# Design review: a minibinder against molybdopterin synthase

The target was the catalytic subunit of molybdopterin synthase from Gammaproteobacteria.

Target sequence: MMSTRINCQVQHDDFDVAAVYQTLQQTPLCGAVVLFVGLVRQQFDGQLQALELEHYPQMTEKAMRKIAQEACERFDIHALEVIHRVGVLAPQDQIVLVGAAAPHRSDAFAAAQFLMDFLKNQVPIWKKVHVLEQGAPQAQWVDIKQSDIQAAARWQFQTT

Starting binder sequence: MSEFQRSVNIKQVGGDRFAVFFEIEGKKAFADATKLSEDGDVVTLTITFKDLSMEVEIERIGNTNSYAVTDNAAEHLAIARRIVDRYNQ

The two are predicted to dock like this:
């Protein structure tokens, strides 16, 4: 039985998606690679200036690795990559990458979804939005779920 | 909301363990907290950083791992400032 390779990183610098893909693609005996990349979404009528992300050093990385290890226990995964950025990010910047290599696509999709769901709920990462209100800068730490729900609900009414 | 309540952000990280993030006047700090007691919907935490500690009442924000502080005592902000100063030494 081969051990699963897990890489979890919290970093300020951007990450190279193609390089991560190549690492996952080289995983032996895998027929599927799934990648998810989260981006800073432009919001607030185009007035979002930045998304600032913060983590609890060591604790956040440990929580990420615990969730990644749980994914490997639940799904047949041979390699996982989890990279989360912190610091000040602009609209369209990359925030998070989750990558899974597995023999079969069902496990790769499931692992990526599992990791993203638990990153939002069990890994301590704090989010501050920086917006311009009538030309004046405002900043507020937000709960990631509340900001996502409010933004999504507004667009749902417009698309129906 | 008080200045203290706005300066502190709490997330549950497992069981009775909580991670606390402070930002006061642009300075950031982190501390551990544990559940001291629970009475209905009100949870009391002990927040600890080195020799500094305080007790706060919190409530969960929706169905998330995030919690809001629901009490405010005069010493809370003062202790939080001391935690932030000590963390950044």

All structures and changes in binding described here were predicted by computation, and none was confirmed by measurement.

## K11E+Y87F

Scored against the target, K11E+Y87F showed a large predicted loss in affinity relative to the starting binder. K11, on the binder's first strand, had rested against target P124 and W126, while Y87, in its second helix, only grazed target P57. The variant could not be docked reliably, so its contacts were unknown. Reversing the charge at an interface position was the likelier cause, but the swaps were not separated. Neither was kept.

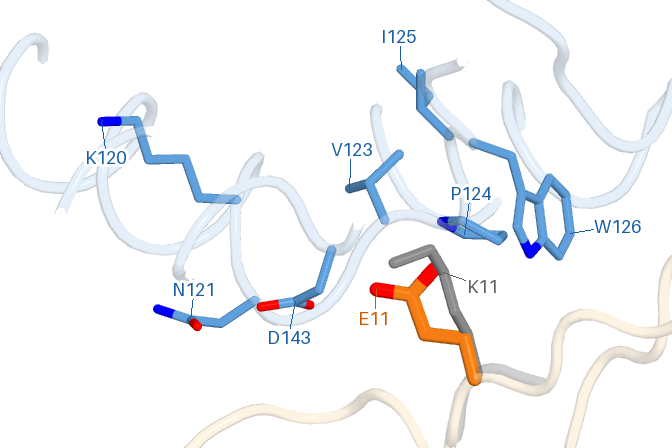
K11E laid onto the earlier pose near target P124, W126 and D143, with the old side chain gray, the new one orange and target residues blue. These views use one predicted model apiece and draw its polar contacts as dashes; the description keeps to bonds found in a majority of the models.

## F30Y+N65L

After F30Y+N65L, the binder was predicted to bind about as before. On the third strand, F30 had covered target E54, H55, Y56, P57 and W126. Tyrosine added a hydrogen bond to E54 but left H55 and W126. In a binder loop, L65 gave up the hydrogen bond from N65 to the backbone of target N121 and found no lasting partner. Gains and losses may have cancelled, and the starting binder remained the best design so far.

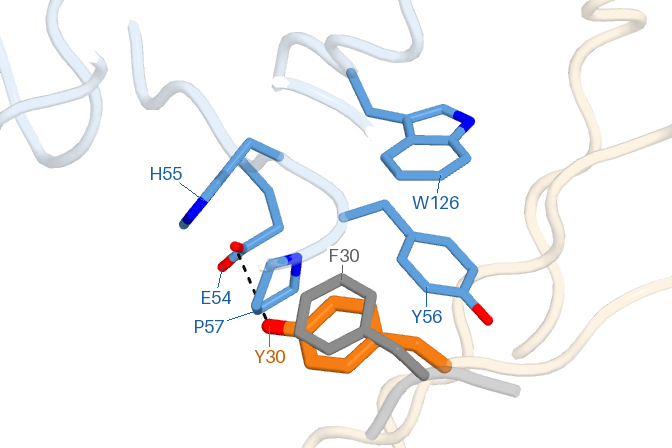
F30Y beside target E54, H55, Y56, P57 and W126.

## N9L

With N9L, the binder was expected to bind more tightly. N9, on the first strand, had touched target W126 and W141 and formed a backbone hydrogen bond with W126. Leucine lost that bond but kept both tryptophans and reached target D143 and I144, while binder M1 also settled against I144. A nonpolar side chain probably suited these aromatic rings better than an amide did. This became the best design so far and the parent for what followed.

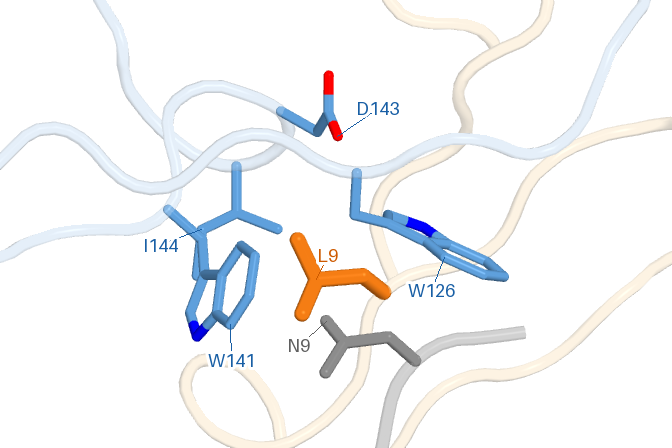
N9L among target W126, W141, D143 and I144.

## L9Q+N65S

For the L9Q+N65S variant, the modelled interface bound far worse than that of the N9L design. Glutamine still met target W126 and W141 but not D143 or I144, and binder M1 also left I144. S65 lost the hydrogen bond to target N121 and only skimmed the surface. Both changes plausibly cost something, and both were discarded.

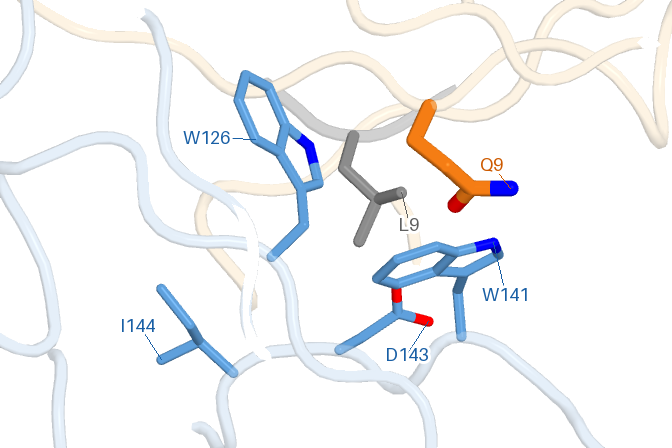
L9Q with target W126, W141, D143 and I144.

## L9R+F21M

Our calculations indicated that L9R+F21M disfavored complex formation with the target. Like glutamine, arginine kept the tryptophan contacts and lost target D143 and I144. A salt bridge that binder K11 made with D143 in the N9L design also disappeared. On the second strand, M21 retained the partners of F21, target E54, W126 and W141. The contacts pointed toward the charged residue at position 9, without clearing methionine. The pair was dropped.

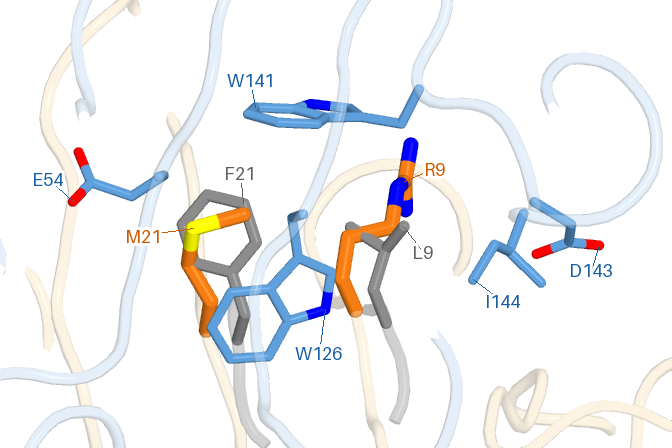
L9R+F21M near target E54, W126, W141, D143 and I144.

## D32P

Variant D32P came out with a predicted loss in affinity. D32, on the third strand, had formed a hydrogen bond with target Y56, whereas proline only brushed Y56 and M59. Binder R17 also came close to target K66, a like charge, and the contacts of binder M1 with target I144 and binder L9 with target D143 lapsed. Any of these could have contributed. N9L remained the best design so far.

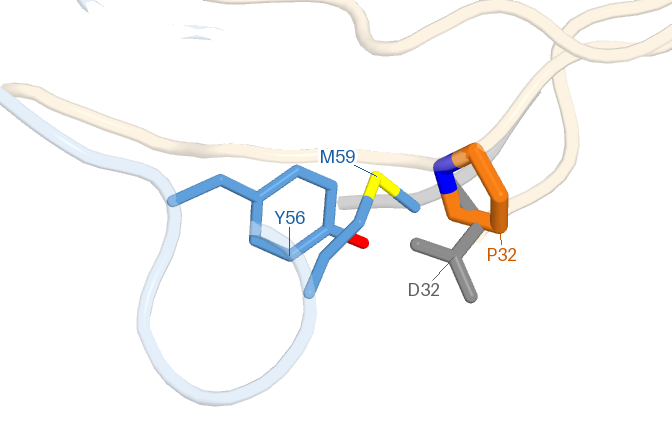
D32P next to target Y56 and M59.

## R6Y+K28M

After R6Y+K28M, the binder was predicted to bind far more loosely. R6, in the first helix, had made only glancing contact with target I144, but K28, on the third strand, had formed salt bridges with target E52 and E54. No trustworthy complex emerged. Taking the positive charge away from that acidic pair was a reasonable suspect, though R6Y could have shared the blame. Neither swap was retained.

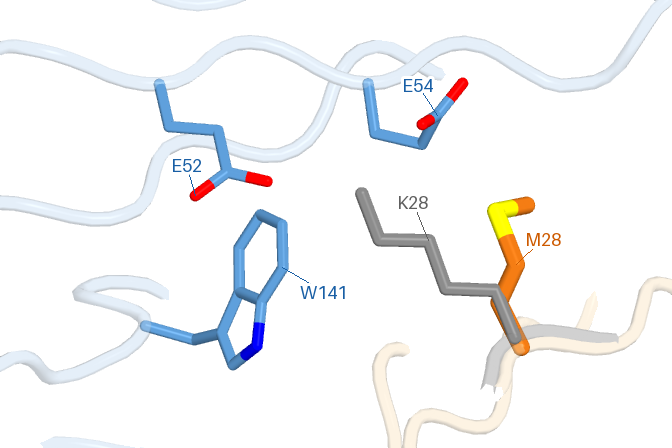
K28M laid onto the earlier pose beside target E52, E54 and W141.

## V8W+A19M

With V8W+A19M, the binder was expected to bind much less tightly. V8, on the first strand, had no persistent target partner, while A19, on the second, nestled against target Y56, P124 and W126. The variant's placement was too uncertain to interpret. Methionine may have overfilled the space around A19, or tryptophan may have disturbed the binder itself. Both were set aside.

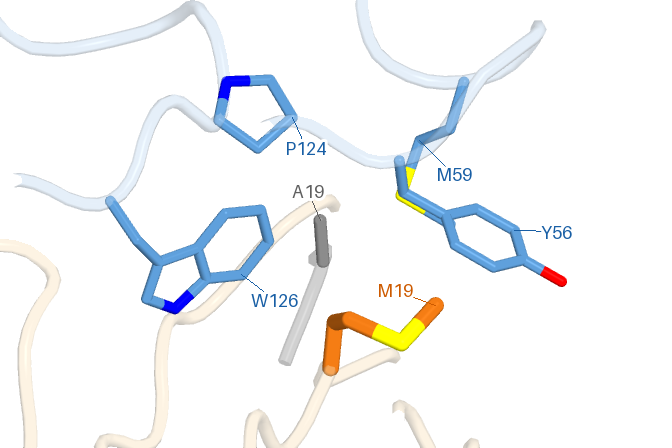
A19M with target Y56, M59, P124 and W126.

## F21Y+N65S

For the F21Y+N65S variant, the interface was computed to bind worse, and the pair was not kept. Y21 still lay against target E54, W126 and W141, and this time S65 preserved the hydrogen bond to the backbone of target N121. The contacts did not explain the loss.

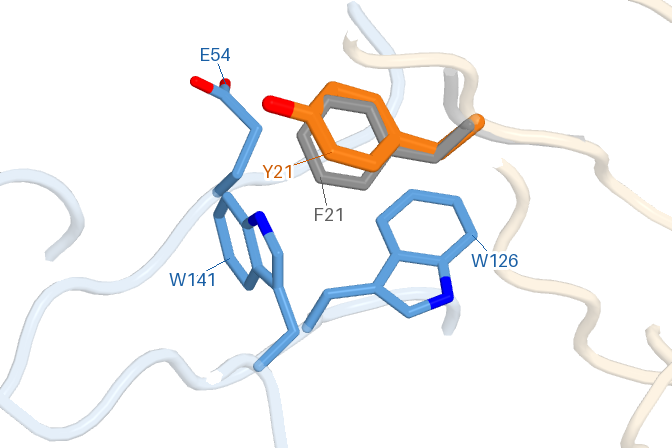
F21Y against target E54, W126 and W141.

## L9F

Our calculations indicated that L9F was roughly neutral toward complex formation. Phenylalanine held on to target W141 alone, and binder M1 left target I144. Since losing these contacts carried no clear cost, nonpolar character at position 9 may have mattered more than reaching I144. Leucine stayed in the best design so far.

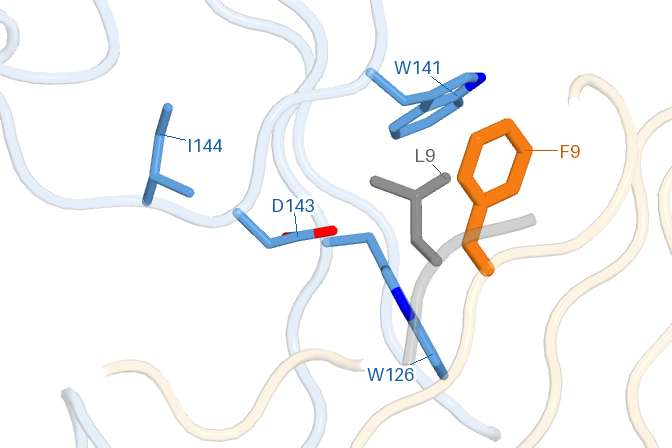
L9F near target W126, W141, D143 and I144.

## R6Q+A19G

Scored against the target, R6Q+A19G gave a predicted loss in affinity. Position 6 stayed peripheral, with glutamine grazing target W141 instead of I144. G19 lost target P124 and only lightly met Y56, M59 and W126, while binder L9 slipped off target I144. Removing the alanine methyl group may have left a gap or loosened the strand, although its effect was not isolated. Neither swap was carried forward.

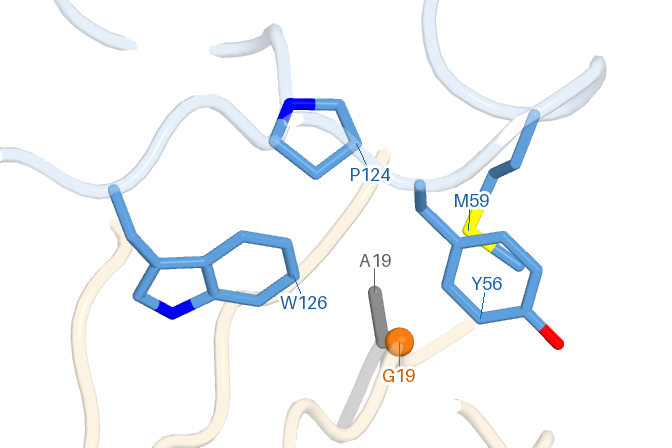
A19G beside target Y56, M59, P124 and W126.

## L9Q

After L9Q alone, the binder was predicted to bind more loosely, so leucine stayed. Glutamine again touched only target W126 and W141, and binder M1 again left target I144. Because phenylalanine had been tolerated despite also losing I144, the polar amide was the likelier problem. The steeper drop with L9Q+N65S suggested that serine had added a cost there.

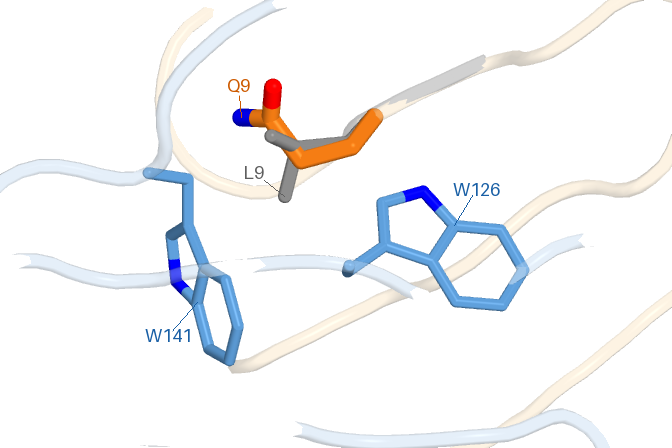
L9Q near target W126 and W141, with the old binder laid onto the new pose.

## V8M

With V8M, the binder was expected to bind less tightly. Neither valine nor methionine made lasting contact with the target, yet binder L9 lost target D143 and binder A19 lost target P124. The effect was presumably indirect, perhaps because β-branched valine supported the strand better. V8 was retained.

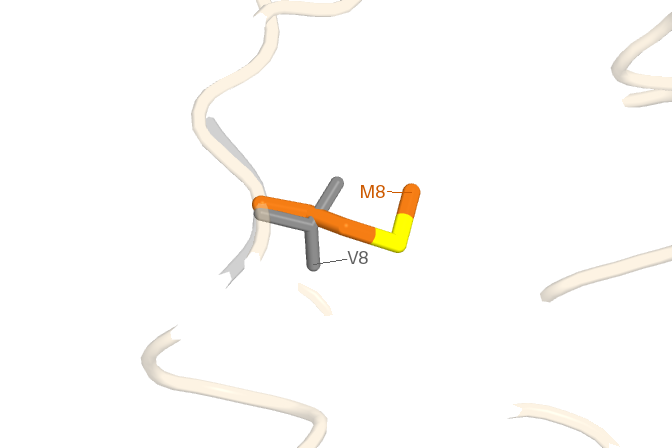
V8M, with the old binder laid onto the new pose and no target residue close enough to draw.

## F21L+D32P

For the F21L+D32P variant, the modelled interface bound better than that of the N9L design. L21 kept target W126 and W141 but released E54, and P32 again traded the hydrogen bond to target Y56 for a faint touch. Binder K28 gained contact with target W141, and binder S66 formed a hydrogen bond with target D143, which binder L9 no longer reached.

D32P alone had been unfavorable, so the gain probably came from F21L or from the combination. The smaller leucine may have let neighboring side chains settle around W141. Both swaps joined N9L in the best design so far.

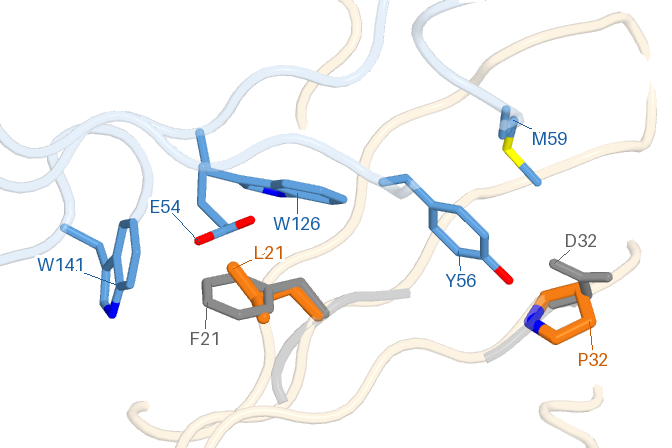
F21L+D32P with target E54, Y56, M59, W126 and W141.

## M1H+K11I

Our calculations indicated that M1H+K11I strongly disfavored complex formation. M1, at the binder's N-terminus, had leaned on target I144. K11 had lain along target P124, I125 and W126 and formed a salt bridge with D143, which isoleucine could not replace. No dependable binding mode was found, and the pair was dropped. Both designs that removed K11 thus had large predicted losses, though each carried a second swap.

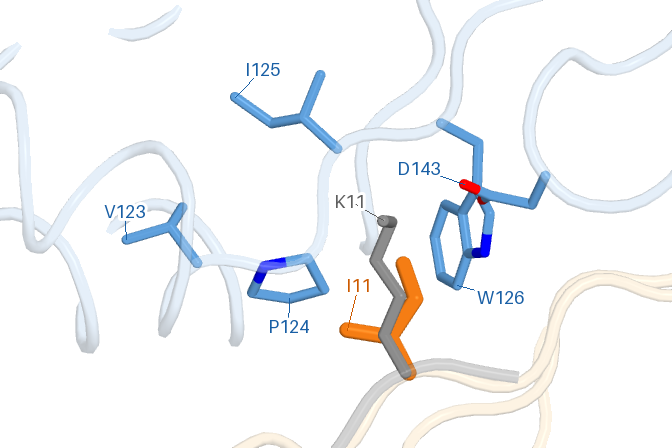
K11I laid onto the earlier pose near target P124, I125, W126 and D143.

## The resulting design

The best design overall was N9L+F21L+D32P. It was predicted to bind far better than the starting binder, through a confidently modelled interface.

Final binder sequence: MSEFQRSVLIKQVGGDRFAVLFEIEGKKAFAPATKLSEDGDVVTLTITFKDLSMEVEIERIGNTNSYAVTDNAAEHLAIARRIVDRYNQ

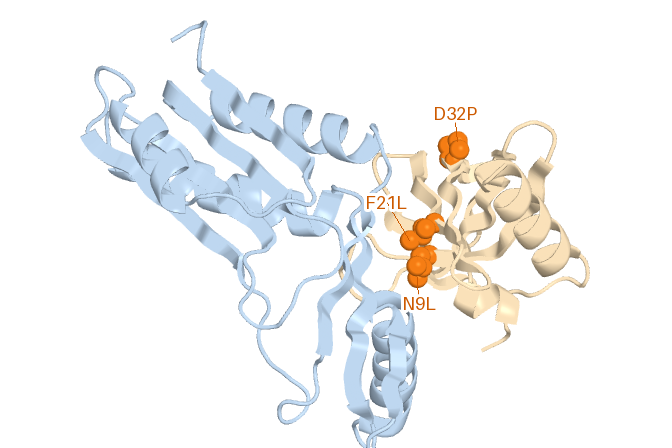
The whole final complex, with the target pale blue, the binder pale orange and the side chains that differ from the start as orange spheres.

## What the predictions favored

The modelled interface centered on target W126 and W141. Facing them, the predictions favored a nonpolar residue at binder position 9, either leucine or phenylalanine, over asparagine, glutamine or arginine. Leucine was favored at position 21, though it was seen only alongside P32. Near target Y56 and P124, the small A19 fared better than designs carrying glycine or methionine. An aromatic residue at binder position 30 covered target E54, Y56 and P57.

Around this core, the favored design paired complementary charges: binder K11 with target D143, binder K28 with target E52 and E54, and binder E23 with target K128. Binder N65 and S66 added hydrogen bonds to target N121 and D143, although N65 was replaced without a net loss in F30Y+N65L.

The predictions argued against polar residues at binder position 9, larger residues at position 8 and D32P without F21L. They also argued against replacing K11 or K28 or resizing A19, although that evidence came entirely from paired swaps.